Target, a PadR family transcriptional regulator from the Terrabacteria group: MQAQMKRGLLDVCVLAALAHGDSYGYQIIKDVPQTLALSESTLYPILRRLSKQGALREYSKEHNGRLRKYYSLTDEGRQQLQSFAADADQIEDVLNYVREGARR

Starting antibody Fv: VH: QVQLVQSGAEVKKPGSSVKVSCKASGYNIADEHIHWVRQAPGQGLEWIGYIKLAFRKREYNQNFKDKATITADESTNTAYMELSSLRSEDTAFYFCARGLDTFDYWGQGTTVTVSS VL: DIQLTQSPSSLSASVGDRVTMSCKSSQSLLLIYEGENILAWYQQKPGKAPKLLIYWANVLESGVPSRFSGSGSGTDFTLTISSLQPEDIATYYCHQGYTPVTFGGGTKLEIK

A model of the two together, with the target as the first chain:
Amino acid sequence: MQAQMKRGLLDVCVLAALAHGDSYGYQIIKDVPQTLALSESTLYPILRRLSKQGALREYSKEHNGRLRKYYSLTDEGRQQLQSFAADADQIEDVLNYVREGARR
Amino acid sequence: QVQLVQSGAEVKKPGSSVKVSCKASGYNIADEHIHWVRQAPGQGLEWIGYIKLAFRKREYNQNFKDKATITADESTNTAYMELSSLRSEDTAFYFCARGLDTFDYWGQGTTVTVSS
Amino acid sequence: DIQLTQSPSSLSASVGDRVTMSCKSSQSLLLIYEGENILAWYQQKPGKAPKLLIYWANVLESGVPSRFSGSGSGTDFTLTISSLQPEDIATYYCHQGYTPVTFGGGTKLEIK
């Protein structure tokens, strides 16, 4: 998968992983589709970027005497996710067009 | 209080299928990973796969991708594992377990016996 | 896939002994950004489900006796029972939580 296409999909997949509640890095890696091959080294720059954009906020939560970073979806982040999802039928039509071309 | 209760023992013939259930209580099954693990008699533990129902996500051990089908039903708070084309080497205890990076709650296990 | 190798495969000890057993991983289990090792230890008695003892390599699960401890990081991990009790007769498994999940082959612990 081309890097620019993958990066755009990873951002919205990270937002989607937070749509059901707050989460942390390792759980996000497990929840994102495996075909995207999300790793720690790829994830944490995405989290930092989305936080700077105001799409996420981070906080620390104690678990068994250790602090773990959690991420929460903001209203801006939810709107970004919803805007992408609203185009789902258009995206599907484009993919079907491409698939038909490749079958020729 | 989190609890996982599995369906009872099954005796099956080769070539048939079996569906094992794992009913959760004390939490919503959609919110956590549910794993399936098997243990052949006298052998170690072998991971089969998991479901995270909230994301409609399933992952399987490569050795089980054509053998096992993992599903869940939020309305009954129950996970399922179906094994197809049963063979004698599928005779084992089958466990469900909850957890992301560790399995903190386990079902009691279900014996599946495959014999002619 | 991450392979876990447990040693010894079986172990005999007397009540009161300090017991150690090893789990070695083919790859590092350390989450570099999180700082946790995704490794757990389970105790299993015959006919029963495994019971979680230790998670994140060194954190004792609630309700587990303090004689159990875990140590190690990266690829080398140890489970220790500081003073063996009769009820500790079981098989012990290590487990790594990355996908695909794998278990070690087990260490069977018996009383002399």

The heavy chain meets a helical surface around A17, H20, K30 and D31. The light chain reaches helical Y26, E40 and Y44, plus H63, N64, R66 and R68 in two strands and their connecting loop. Binder residues carry H: or L: and are numbered sequentially along each chain; target residues have no prefix.

All structures and effects here come from computer prediction, not measurement. Each step tests swaps on the parent, the best design so far.

## Step 1

H:F55->N with H:D101->N is worth a look, because it is predicted to impair binding severely. In the parent, H:F55 in CDR-H2 rests against A17, H20 and D31, and H:D101 in CDR-H3 against Y26. Losing a ring and a charge together may be too much, but the variant has no reliable pose to inspect.

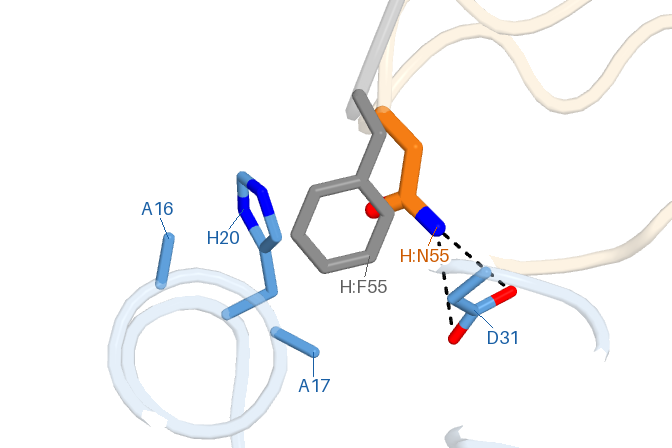
H:F55->N near A17, H20 and D31, with the old side chain gray, the new one orange and target residues blue. Dashes in these pictures mark polar contacts in a single prediction; only those that persist from model to model count as bonds in the text.

## Step 2

With H:F55->W, L:Y33->G and L:Y55->P, the binder likely ranks far below the parent. Again no dependable complex emerges. Glycine removes the CDR-L1 ring lying on E40, S41 and Y44, proline replaces a framework contact with N64, and tryptophan adds bulk beside H20. Any of these could be responsible.

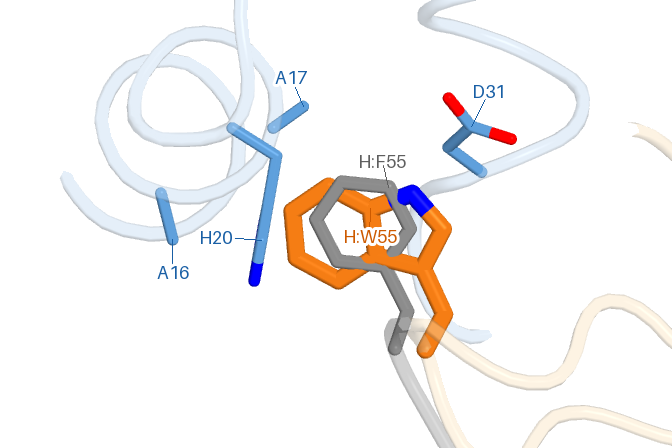
H:F55->W beside A17, H20 and D31.

## Step 3

In the H:F55->H, L:W56->Q variant, predicted recognition of the target is better. Histidine keeps phenylalanine's packing and adds a hydrogen bond to D31, plausibly suiting this partly polar patch. In CDR-L2, glutamine only grazes H63 and R68, where tryptophan packed, and L:E36 moves its salt bridge from R66 to R68. Both swaps enter the parent.

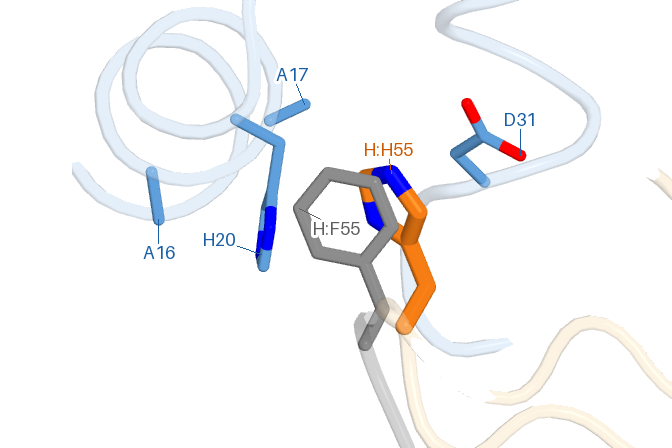
H:F55->H with A17, H20 and D31.

## Step 4

With H:A54->G and L:N58->I, the binder may well bind less avidly, according to the model. Glycine gains a backbone hydrogen bond to H20, which alanine hardly reached. However, isoleucine's nonpolar side chain cannot keep L:N58's hydrogen bond to R66, and L:Y33 slips off S41. Those losses may outweigh the gain.

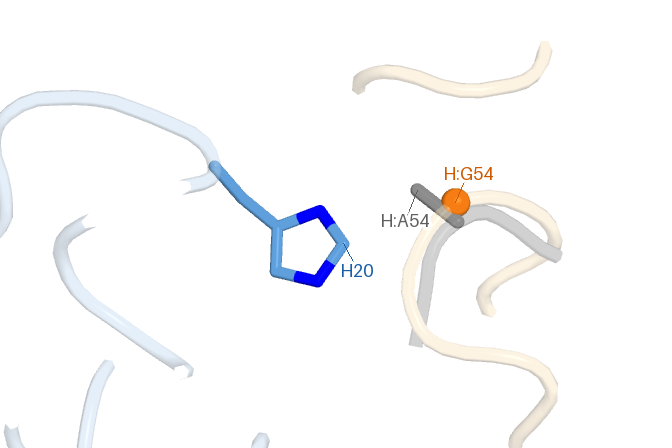
H:A54->G next to H20.

## Step 5

In the computational screen, H:L100->I with L:L31->F is predicted to leave binding about unchanged. At H:100, isoleucine keeps Y26 and Q27 but gives up Y24 and K30. The larger ring at L:31 adds I29 and Y44 to leucine's contacts with Y26 and E40. The changes may cancel, and the parent stays.

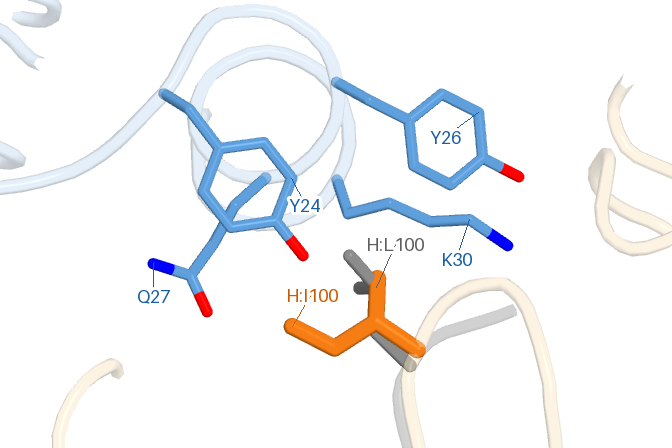
H:L100->I among Y24, Y26, Q27 and K30.

## Step 6

Once H:H55->Q and L:Q56->D are in the sequence, affinity is expected to be lower. Glutamine bonds to A17's backbone but loses histidine's packing on A17 and H20 and its hydrogen bond to D31, suggesting that polarity alone is insufficient. The short aspartate finds no lasting partner despite the nearby arginines.

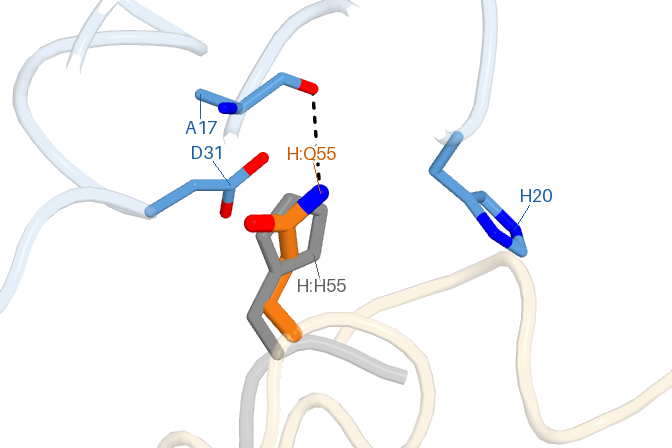
H:H55->Q near A17, H20 and D31.

## Step 7

The combination of H:L100->I, L:Y55->D and L:G97->S is worth a look, because it hardly moves predicted binding. Isoleucine again loses Y24 and K30. Aspartate preserves tyrosine's packing and hydrogen bond with N64, while serine in CDR-L3 adds a hydrogen bond to Y26 alongside glycine's backbone bonds. With no net gain, the parent stays.

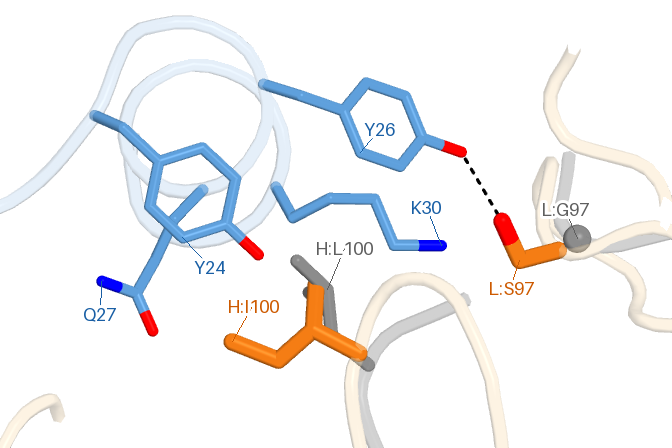
H:L100->I and L:G97->S around Y24, Y26, Q27 and K30.

## Step 8

With H:H55->V and L:N58->D, the binder likely ranks below the parent. Valine only packs against D31, giving up the hydrogen bond as well as A17 and H20. Aspartate loses L:N58's bond to R66, so an opposite charge does not guarantee a salt bridge.

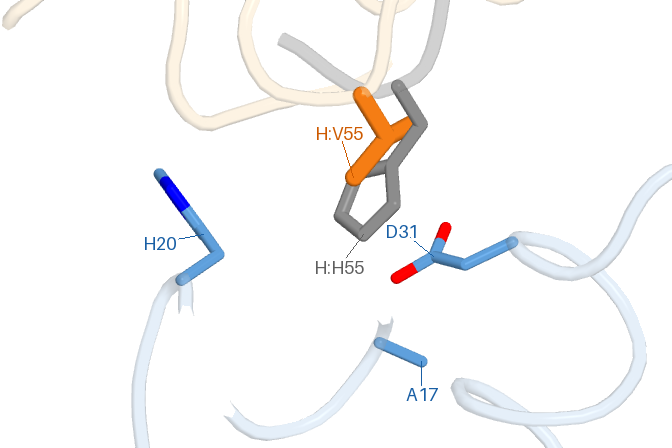
H:H55->V beside A17, H20 and D31.

## Step 9

In the variant with H:H33->Y, H:A54->L and L:G97->S, modelled recognition improves. Histidine in CDR-H1 only brushes K30 and D31, whereas the longer tyrosine packs on K30 and hydrogen-bonds to its backbone and to D31. Leucine gains packing and a backbone bond with H20, and serine again bonds to Y26. Better reach probably helps, though the credit cannot be divided. All three carry forward.

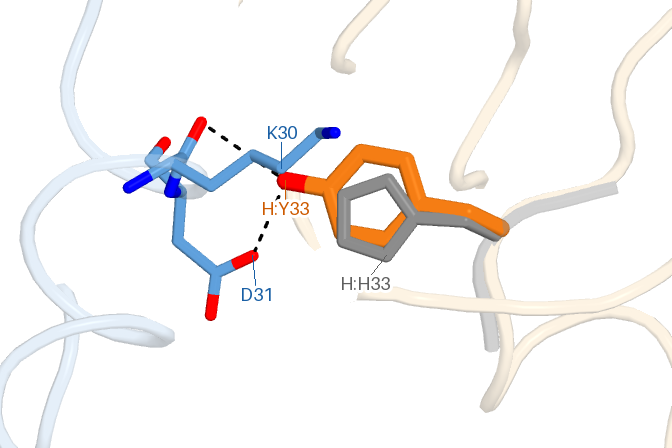
H:H33->Y with K30 and D31.

## Step 10

With L:E36->I and L:Q56->W, the model suggests the binder may well bind more avidly. Isoleucine trades a salt bridge with R68 for packing against it. The restored tryptophan covers H63, R66 and R68, where glutamine made little contact. Arginine's flat charged group and hydrocarbon stem both suit aromatic packing, which may explain the gain. Both swaps join the parent.

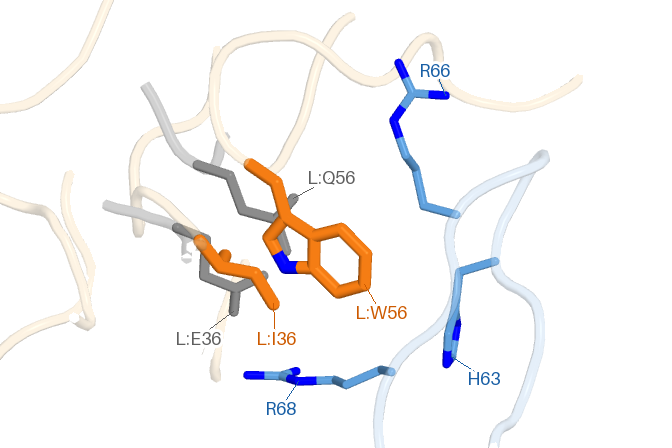
L:Q56->W and L:E36->I against H63, R66 and R68.

## Step 11

H:Y33->W with L:Y33->F is predicted to weaken binding sharply. Tryptophan bonds to Q27 in place of D31 and the K30 backbone, and H:K52 loses its salt bridge to D31. Phenylalanine keeps E40 and Y44 but, lacking the hydroxyl, no longer touches S41. Disruption around D31 is a plausible cause, though neither swap is tested alone.

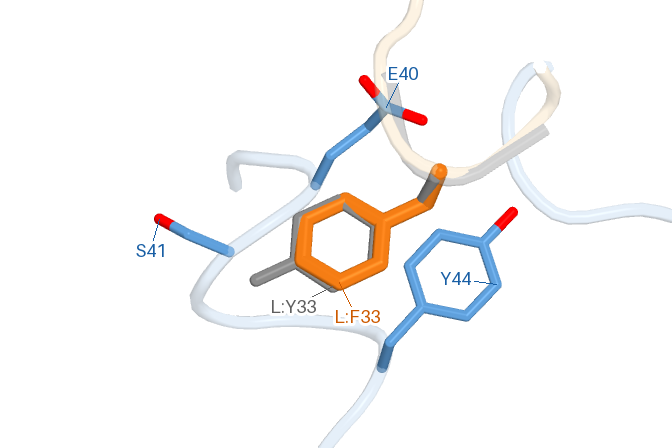
L:Y33->F alongside E40, S41 and Y44.

## Step 12

Once H:Y50->K and L:L31->Y are in, computed affinity is lower. Lysine puts a positive charge near K30, which tyrosine merely skimmed. Tyrosine at L:31 adds packing on I29 and Y44 and hydrogen bonds to Y44 and the Y26 backbone. Repulsion, together with lost bonds from H:E59 to Q34 and H:D101 to Y24, may outweigh those additions.

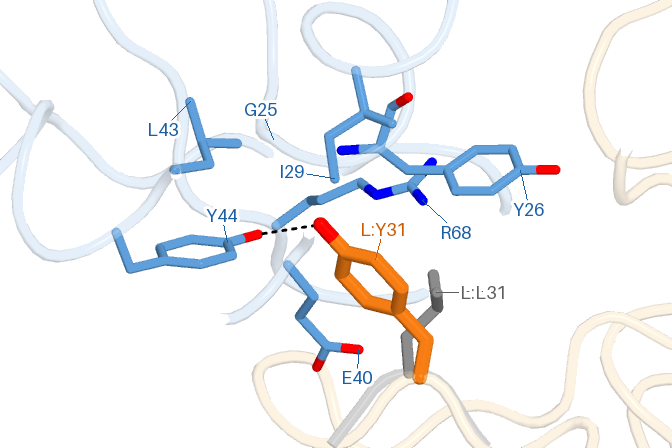
L:L31->Y among Y26, I29, E40 and Y44.

## Step 13

L:E34->D with L:Y98->F is worth a look, because predicted binding stays about level. The shorter acid keeps the R68 salt bridge, no longer crowds the like-charged E40, and bonds to Y44 instead of Y26's backbone. Phenylalanine packs on Y26 as tyrosine does, so that hydroxyl looks dispensable. Neither swap is kept.

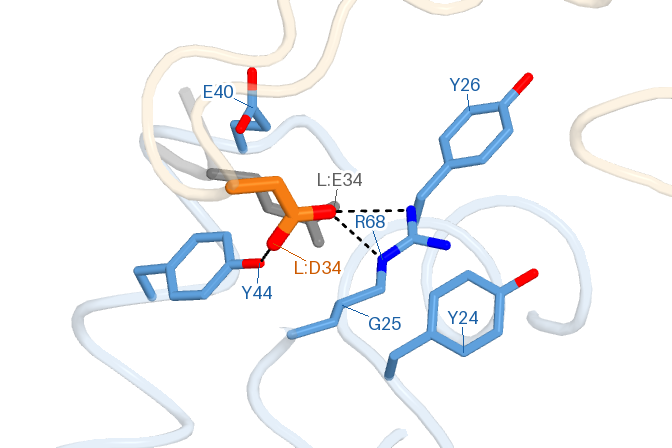
L:E34->D near Y26, E40, Y44 and R68.

## Step 14

With L:L31->R and L:Y55->W, the binder likely ranks below the parent. Arginine retains packing on Y26 and E40 but brings positive charge close to R68, and the backbone bonds from L:I32 and L:Y33 to E40 disappear. Tryptophan replaces tyrosine's hydrogen bonds to N64 and the H63 backbone with packing alone. Either swap could be costly.

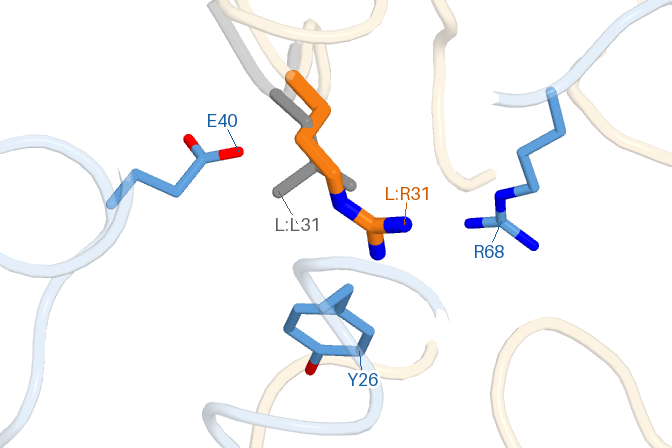
L:L31->R with Y26, E40 and R68.

## Step 15

In the L:L31->I, L:E61->L variant, predicted recognition is poorer. Isoleucine adds contact with Y44, yet the same backbone bonds to E40 vanish, perhaps because CDR-L1 shifts. At L:61, glutamate only skirts N64 and leucine makes no persistent contact, so the lost bonds seem the likelier explanation.

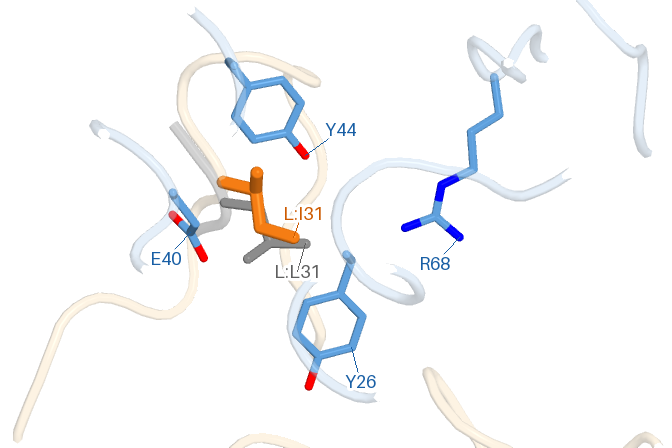
L:L31->I near Y26, E40 and Y44.

## The resulting design

The best design comes from step 10 and is predicted, with a confidently modelled interface, to bind far better than the start. It carries H:H33->Y, H:A54->L, H:F55->H, L:E36->I and L:G97->S, with L:W56 restored.

Its sequence is: VH: QVQLVQSGAEVKKPGSSVKVSCKASGYNIADEYIHWVRQAPGQGLEWIGYIKLLHRKREYNQNFKDKATITADESTNTAYMELSSLRSEDTAFYFCARGLDTFDYWGQGTTVTVSS VL: DIQLTQSPSSLSASVGDRVTMSCKSSQSLLLIYEGINILAWYQQKPGKAPKLLIYWANVLESGVPSRFSGSGSGTDFTLTISSLQPEDIATYYCHQSYTPVTFGGGTKLEIK

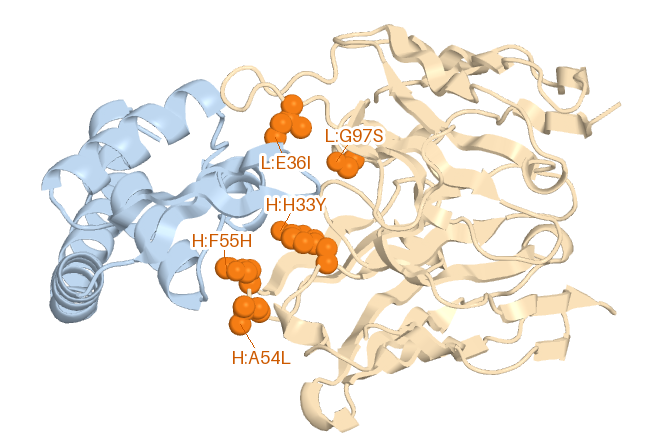
The whole final complex, with the target pale blue, the binder pale orange and side chains that differ from the start as orange spheres.

## What this target wants

Around K30 and D31, the predictions favor side chains that both reach the helix and hydrogen-bond: tyrosine at H:33 and histidine at H:55, backed by the H:K52 salt bridge. Leucine at H:54 covers H20. Y26 is surrounded by hydrophobic packing from H:L100, L:L31, L:I38 and an aromatic ring at L:98, with a hydrogen bond from L:S97.

On the strands, the favored pairing is tryptophan at L:56 and isoleucine at L:36, while acids at L:34 and H:101 answer R68's charge. Near E40, the models favor keeping L:Y33 and the CDR-L1 backbone bonds; no variant replacing L:L31 beats its parent.

The predictions argue against positive charge near K30 or R68, ringless side chains at H:55, tryptophan at H:33, and aspartates at L:56 or L:58 that find no partner. Since every step combines swaps, these preferences remain inferences.